# Nanobody mutations against a YCII-related domain-containing protein

The target was a YCII-related domain-containing protein from Actinomycetes.

Target sequence: MANPTHVLVHRYTPGTGPQEGTTELDAEMRVWAELDAQLRKAGQLVEGWALSDATATFGNTGTAASSQVVFALHAVAVDSDEAAQQLAARMPHLDYGSTTVHPVMS

Starting nanobody, numbered sequentially along the chain: QVQLVESGGGLVQPGGSLRLSCAASGFDIDDYFMNWYRQVPGQGLEWVTSIFASGGIDYADSVKGRFTVSRDNPKSTVSLQMNSLKPEDTGVYYCMALKRYPGAGSHWGQGTQVTVSS

Folding the sequences together gives this model.
Amino acid sequence: MANPTHVLVHRYTPGTGPQEGTTELDAEMRVWAELDAQLRKAGQLVEGWALSDATATFGNTGTAASSQVVFALHAVAVDSDEAAQQLAARMPHLDYGSTTVHPVMS
Amino acid sequence: QVQLVESGGGLVQPGGSLRLSCAASGFDIDDYFMNWYRQVPGQGLEWVTSIFASGGIDYADSVKGRFTVSRDNPKSTVSLQMNSLKPEDTGVYYCMALKRYPGAGSHWGQGTQVTVSS
Repeated sequence: MANPTHVLVHRYTPGTGPQEGTTELDAEMRVWAELDAQLRKAGQLVEGWALSDATATFGNTGTAASSQVVFALHAVAVDSDEAAQQLAARMPHLDYGSTTVHPVMS
Repeated sequence: QVQLVESGGGLVQPGGSLRLSCAASGFDIDDYFMNWYRQVPGQGLEWVTSIFASGGIDYADSVKGRFTVSRDNPKSTVSLQMNSLKPEDTGVYYCMALKRYPGAGSHWGQGTQVTVSS
């Protein structure tokens, strides 16, 4: 198995995005599936996780509040930061959410 | 444990038919987007068909009119009826499930071989 070079962290704003039972959600799910298949074909997908809402928070949450919550992760093996950024830009949720790109520290 | 297992592959002559089945265990498929992909010799993974949790269906142009996908949520199975098979349909067929809304986690089966040859 390849070691990941980057982790993409996917967040969305609760209450936004396509609704269940709509053609908009179906269309977005098609994009997610095609991204998964393309990453596997290229040998770039190390792992993906769909995450439930956080069930607990520990420690100091600070003064900065974000309206966005993490819903998924991709661990990927790509050749450069630019490649990871290009991949992140293809995510289908970016008009109501975000993706951050984190190089894995060596 | 979450698992998808494909079955029903085999050797068939051009013009023949096969019915593939994908059995899910360890999870309910009710809320999953279900897909068939195939690994074609020399070409990598190719999307074949999708059946959404809503019941909507899409087919690749190359199989439209010849293949029919269906799901049986109570039995946690997806089926692919393949008619009028061509040598170009030869490949390993994979079932893939993607959970609706957080769409980053996928489950893939190990595949079933379909060979269309004289």

All structures were predicted and all binding outcomes inferred from them; nothing was measured.

## Round 1: L to F at position 98

In the starting nanobody, the first reference, L98 of CDR3 rested against M29, W32 and A33 on a target helix. With phenylalanine there, the design ranked lower. The ring kept those neighbours and added target D36, while binder A104 reached target W49, so the contacts did not explain the decline.

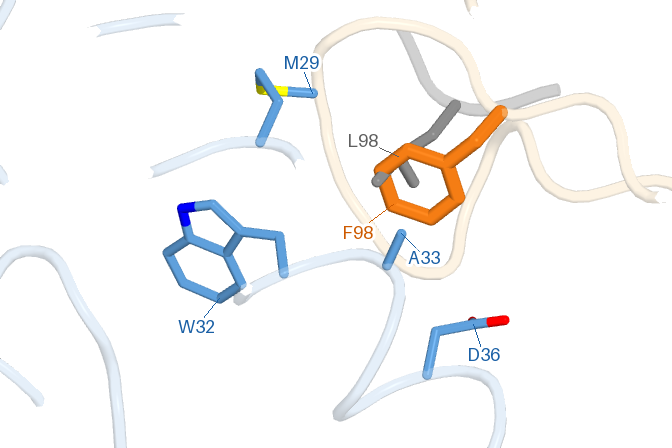
L to F at position 98, with the old side chain gray, the new one orange and target M29, W32, A33 and D36 blue. Throughout, dashed lines are the polar contacts of just the one model drawn; the text follows the consensus of the predictions, so the two can differ.

## Round 2: L to V at position 98

The same leucine, lying against target M29, W32 and A33, was shortened to valine. This mutation was predicted to weaken binding greatly. The nanobody could not be placed reliably on the target, perhaps because valine reached too little of this nonpolar patch.

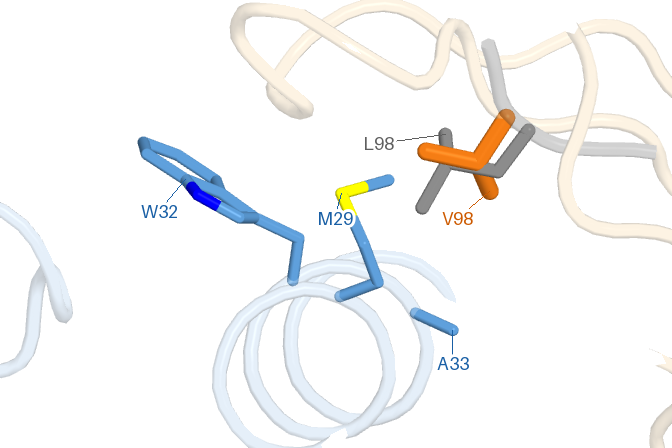
L to V at position 98, beside target M29, W32 and A33.

## Round 3: S to T at position 54 and S to N at position 106

Both serines made hydrogen bonds, S54 in CDR2 to target D26 and S106 in CDR3 to target D36 and R40. The double mutant ranked far worse and gave no dependable complex. Larger side chains may have upset these short-range bonds, although neither mutation was tested alone.

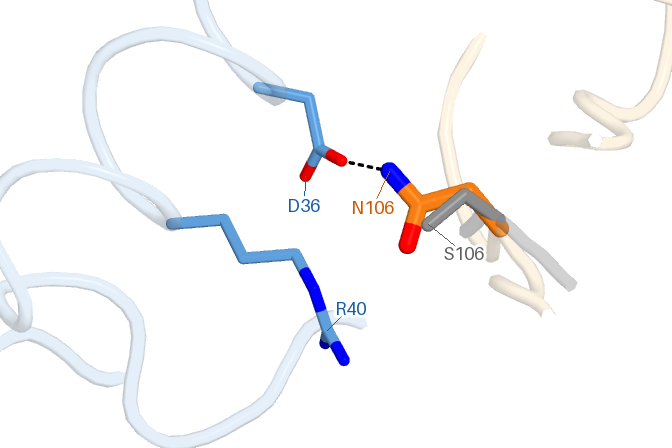
S to N at position 106, near target D36 and R40.

## Round 4: G to V at position 103 and A to N at position 104

In CDR3, G103 grazed target M29 and W32, and A104 lay loosely by several target residues, including W49, A50 and H74. Predicted affinity was lower after both were enlarged. V103 met target F71, while N104 only brushed target A50. This stretch may need small residues to sit close to the target.

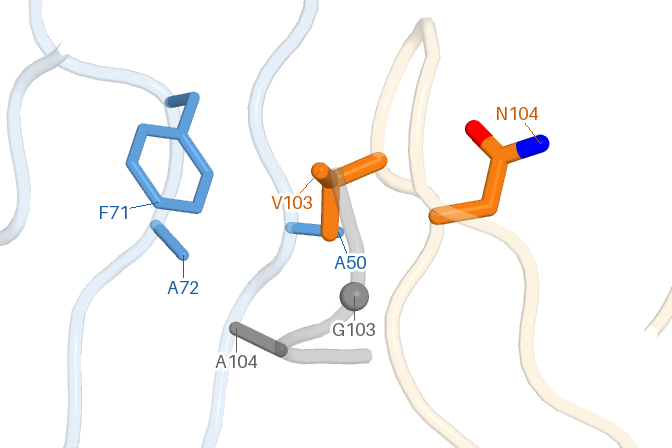
G to V at position 103 and A to N at position 104, with the old binder overlaid on the new pose by target A50, F71 and A72.

## Round 5: P to R at position 102

P102 in CDR3 leaned on the target strand residues A50 and F71. The arginine variant ranked higher and became the reference. R102 lay against target Y12 and F71, while binder R100 stopped packing against target E20 but kept their salt bridge. The gain could have come from the new contact or from freeing the loop of proline's rigidity.

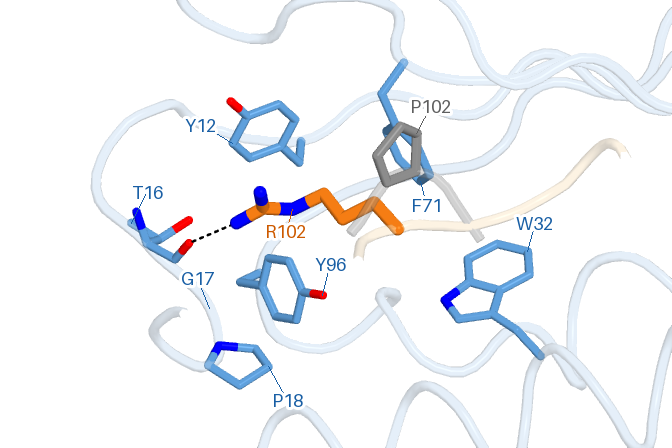
P to R at position 102, among target residues including Y12, W32 and F71.

## Round 6: F to W at position 33 and S to Y at position 106

F33 in CDR1 covered target M29, R30 and A33, and S106 in CDR3 hydrogen-bonded to target D36 and R40. With larger aromatics at both sites, the nanobody was predicted to bind far more weakly. No trustworthy pose emerged. Crowding against the helix was a plausible cause at either position.

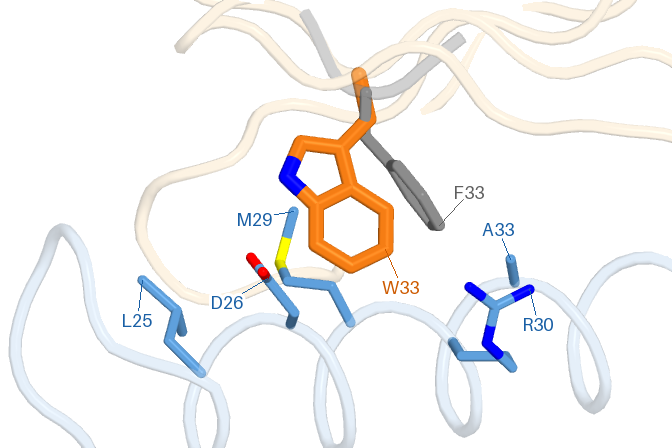
F to W at position 33, facing target M29, R30 and A33.

## Round 7: L to V at position 98

Valine again replaced the leucine touching target M29, W32 and A33, now in the binder carrying R102. The design ranked worse. V98 lost target W32, binder Y101 left target L25, and binder Y37 and A104 lost hydrogen bonds to the target backbone. Together with the phenylalanine result, this suggested that leucine's particular size and shape suited the patch.

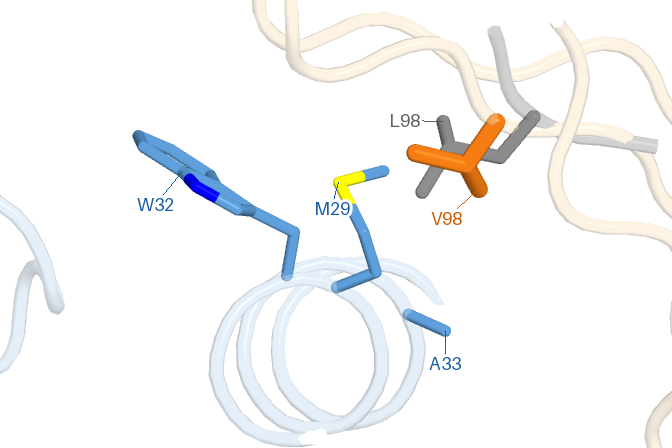
L to V at position 98, against target M29, W32 and A33.

## Round 8: R to K at position 102

Lysine preserved the positive charge of R102, which contacted target Y12 and F71. Predicted affinity was about the same, and the reference kept arginine. K102 settled on target A50, binder R100 regained its packing with target E20, and binder A104 lost a backbone hydrogen bond to target A50. Arginine's particular contacts therefore seemed replaceable.

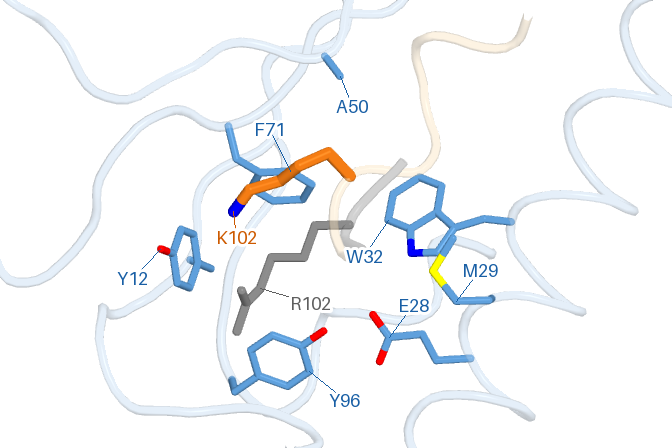
R to K at position 102, near target Y12, A50 and F71.

## Round 9: R to Y at position 100

R100 in CDR3 formed a salt bridge with E20 in a target loop. Tyrosine was predicted to strengthen binding and was carried forward. Y100 rested on target L25 and M29 and hydrogen-bonded to target D26, probably a good match for a nonpolar ring tipped with a hydroxyl. Binder Y101 and R102 gained hydrogen bonds to the backbone of target E20 and L51, respectively. R102 also traded target Y12 for A50, and binder A104 lost its backbone bond to that alanine.

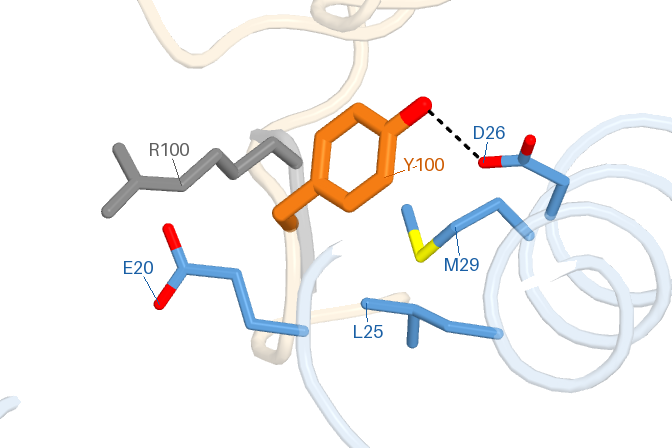
R to Y at position 100, with target E20, L25, D26 and M29.

## Round 10: Y to P at position 100 and G to Q at position 103

These CDR3 mutations replaced the tyrosine engaging target L25, D26 and M29 and the glycine skimming target W32 and F71. The pair ranked far lower. Both new residues made only faint contact, and binder Y101 lost interactions with target E20 and L25. Losing the ring, stiffening the backbone or enlarging position 103 could each have contributed.

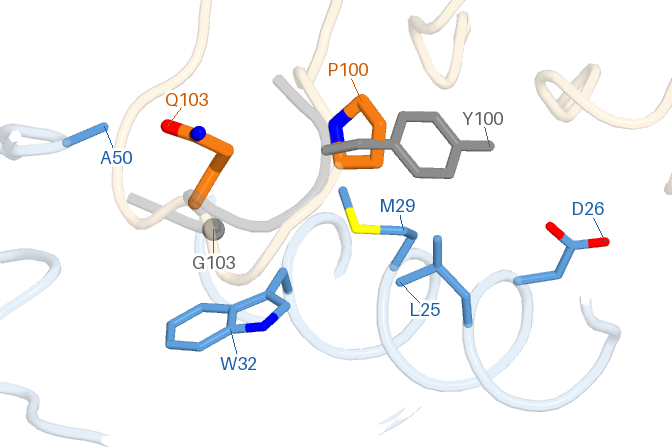
Y to P at position 100 and G to Q at position 103, by target L25, D26, M29, W32 and A50.

## Round 11: N to K at position 35 and Y to W at position 100

N35 in CDR1 scarcely reached target A33, whereas Y100 in CDR3 engaged target L25, D26 and M29. Predicted affinity was much lower with both mutations, and the binding geometry was uncertain. Lysine may have buried an unpaired charge, or tryptophan may have fitted poorly in tyrosine's place.

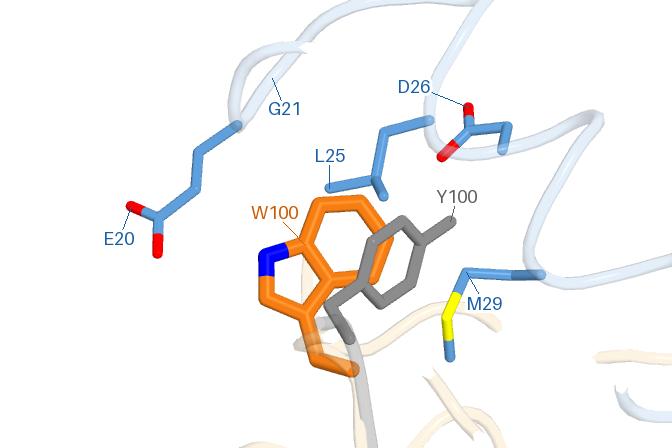
Y to W at position 100, near target L25, D26 and M29.

## Round 12: F to E at position 33 and F to S at position 52

F33 in CDR1 lay over target M29, R30 and A33, and F52 in CDR2 over target D26 and R30. Exchanging both for polar residues was predicted to weaken binding sharply. E33 retained only target M29, and S52 hydrogen-bonded to target D26. That bond apparently could not make up for the broad surface of the rings.

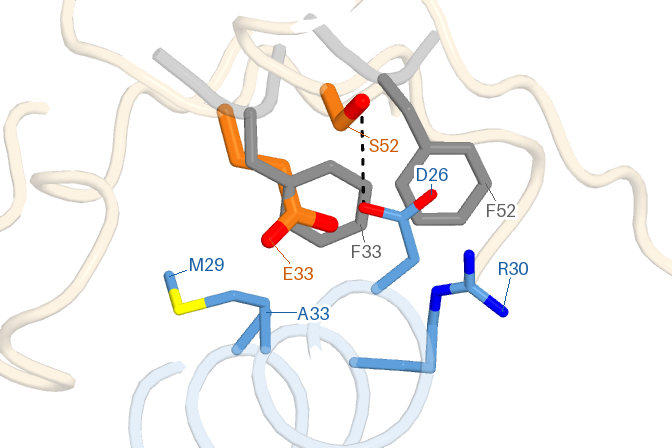
F to E at position 33 and F to S at position 52, along target D26, M29, R30 and A33.

## Round 13: L to K at position 98 and Y to F at position 101

In CDR3, L98 occupied the patch of target M29, W32 and A33. Y101 touched target E20 and L25 and hydrogen-bonded to the target backbone at P18 and E20. The double mutant ranked much worse. K98 kept the patch and added a salt bridge to target D36, but F101, lacking a hydroxyl, moved to target A50 and F71. Binder R102 swung toward target P18, and binder S106 lost its bond to target R40. This rearrangement, or the cost of burying lysine, may have outweighed the bridge.

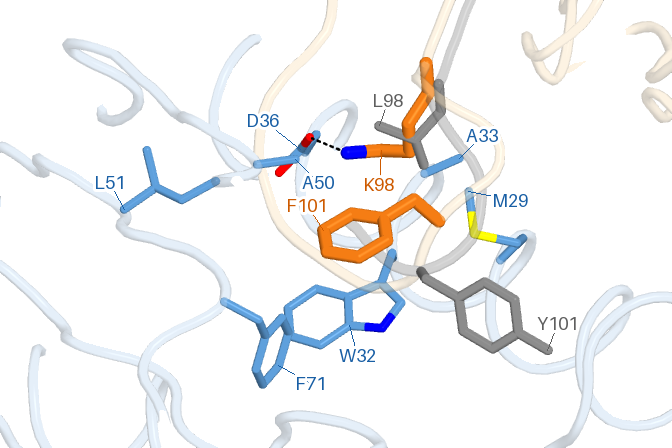
L to K at position 98 and Y to F at position 101, with target M29, W32, D36, A50 and F71.

## Round 14: R to T at position 102

R102 now contacted target A50 and F71, bonded to the backbone of target L51 and paired with target D53. Threonine left the ranking essentially level, so arginine stayed. T102 kept only target A50, while binder M96 and A104 gained contact with target D36 and W49, respectively. Since lysine had also been tolerated, the earlier gain here may have owed more to removing proline than to adding charge.

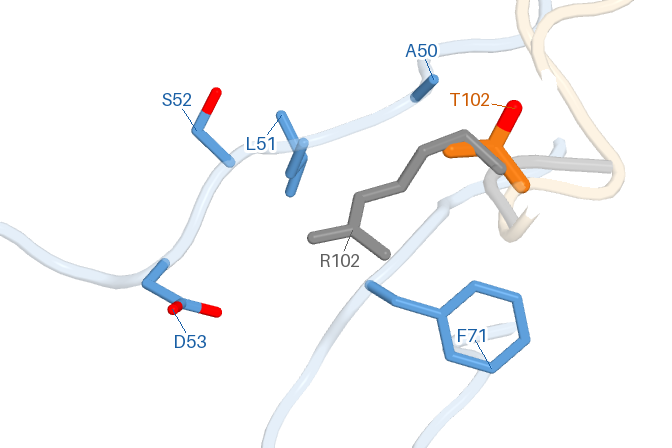
R to T at position 102, beside target A50, L51, D53 and F71.

## Round 15: D to A at position 58

D58 in CDR2 made a salt bridge with target R30. The alanine variant was predicted to bind about as tightly, and the reference was unchanged. A58 hardly reached that arginine. The bridge probably contributed little overall, as can happen when water competes for both charges.

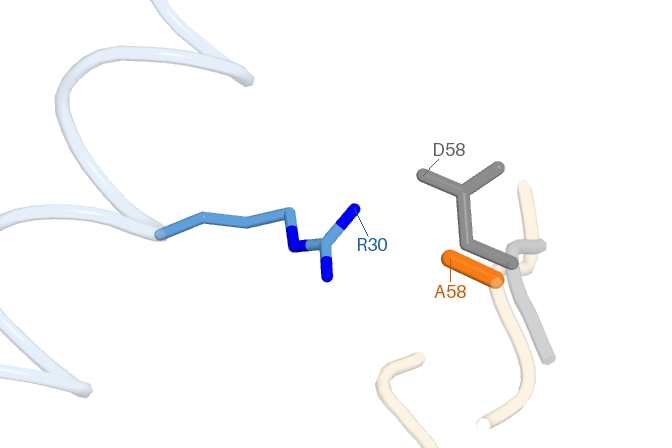
D to A at position 58, opposite target R30.

## Round 16: G to W at position 103

Tryptophan replaced the CDR3 glycine that lightly touched target W32 and F71. It ranked lower than the reference. W103 pressed against both aromatics, and binder R102 regained target Y12. The added contacts did not account for the result, but the loop may have needed glycine's compactness or backbone freedom.

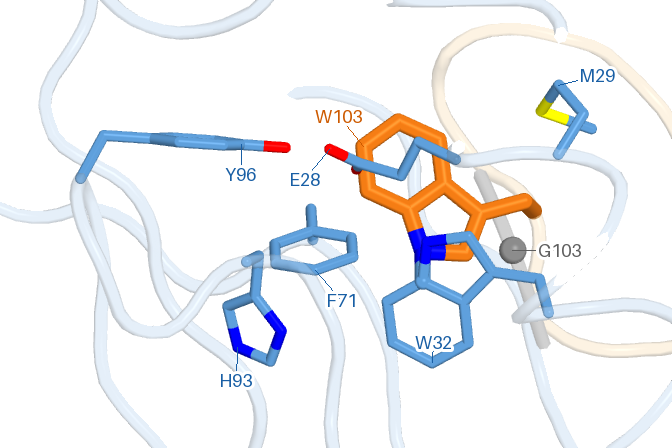
G to W at position 103, among target residues including W32 and F71.

## Round 17: G to R at position 103

The same glycine, next to target W32 and F71, became arginine. Predicted affinity was far lower. R103 contacted both rings, formed a salt bridge with target E28 and hydrogen-bonded to target Y96, but binder Y101 lost its hold on target E20 and L25. Accommodating a side chain here probably strained the loop.

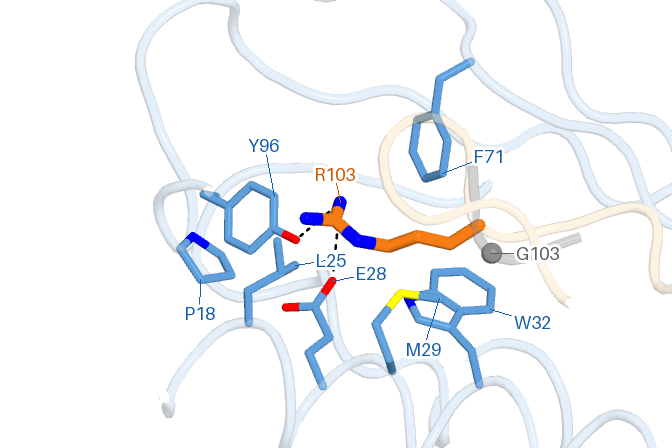
G to R at position 103, near target E28, W32, F71 and Y96.

## Round 18: D to S at position 28 and Y to K at position 101

Binder D28 in CDR1 had no consistent target contact. Y101 in CDR3 lay against target E20 and L25 and bonded to the target backbone at P18 and E20. The double mutant was predicted to bind more tightly and became the reference. S28 likewise lacked a steady partner, and K101 kept the packing without the hydrogen bonds. Both mutations made the binder more positive, which may have suited the acidic surface around target E20 and D26, but their effects were not separated.

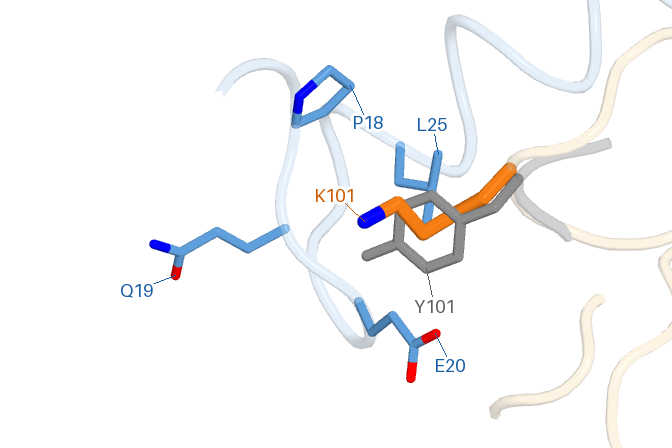
Y to K at position 101, with target P18, Q19, E20 and L25.

## The final design

The best design carried D to S at position 28, R to Y at position 100, Y to K at position 101 and P to R at position 102. It ranked far higher than the start, and its interface was predicted with confidence.

Final sequence: QVQLVESGGGLVQPGGSLRLSCAASGFSIDDYFMNWYRQVPGQGLEWVTSIFASGGIDYADSVKGRFTVSRDNPKSTVSLQMNSLKPEDTGVYYCMALKYKRGAGSHWGQGTQVTVSS

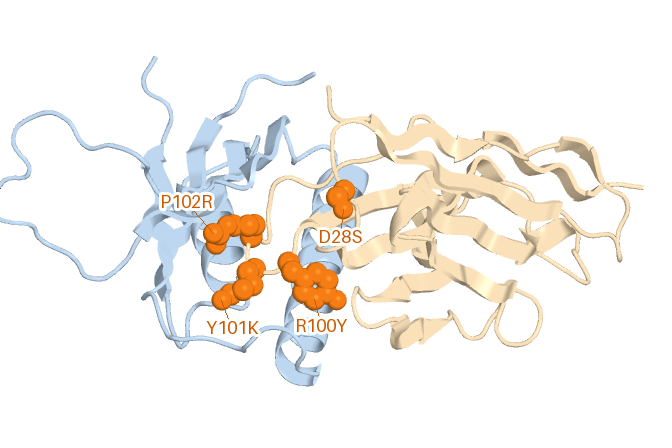
The final complex, with the target pale blue, the binder pale orange and side chains changed from the start as orange spheres.

## What the predictions favored

The predictions favored nonpolar coverage of the target helix from L25 to A33, using binder leucine at 98, tyrosine at 100 and phenylalanines at 33 and 52, although those phenylalanines were only changed in double mutants. Farther along, the binder's small, polar S106 and framework W108 engaged target D36 and R40.

Binder position 102 accepted arginine, lysine or threonine, and the salt bridge at 58 appeared dispensable. Lysine at 101 was favored together with serine at 28.

The predictions argued against replacing binder G103 or L98, and against the combinations that enlarged S106 or stripped away the rings facing the helix. Extra contacts alone did not ensure higher predicted affinity, particularly when the rest of CDR3 shifted to make room.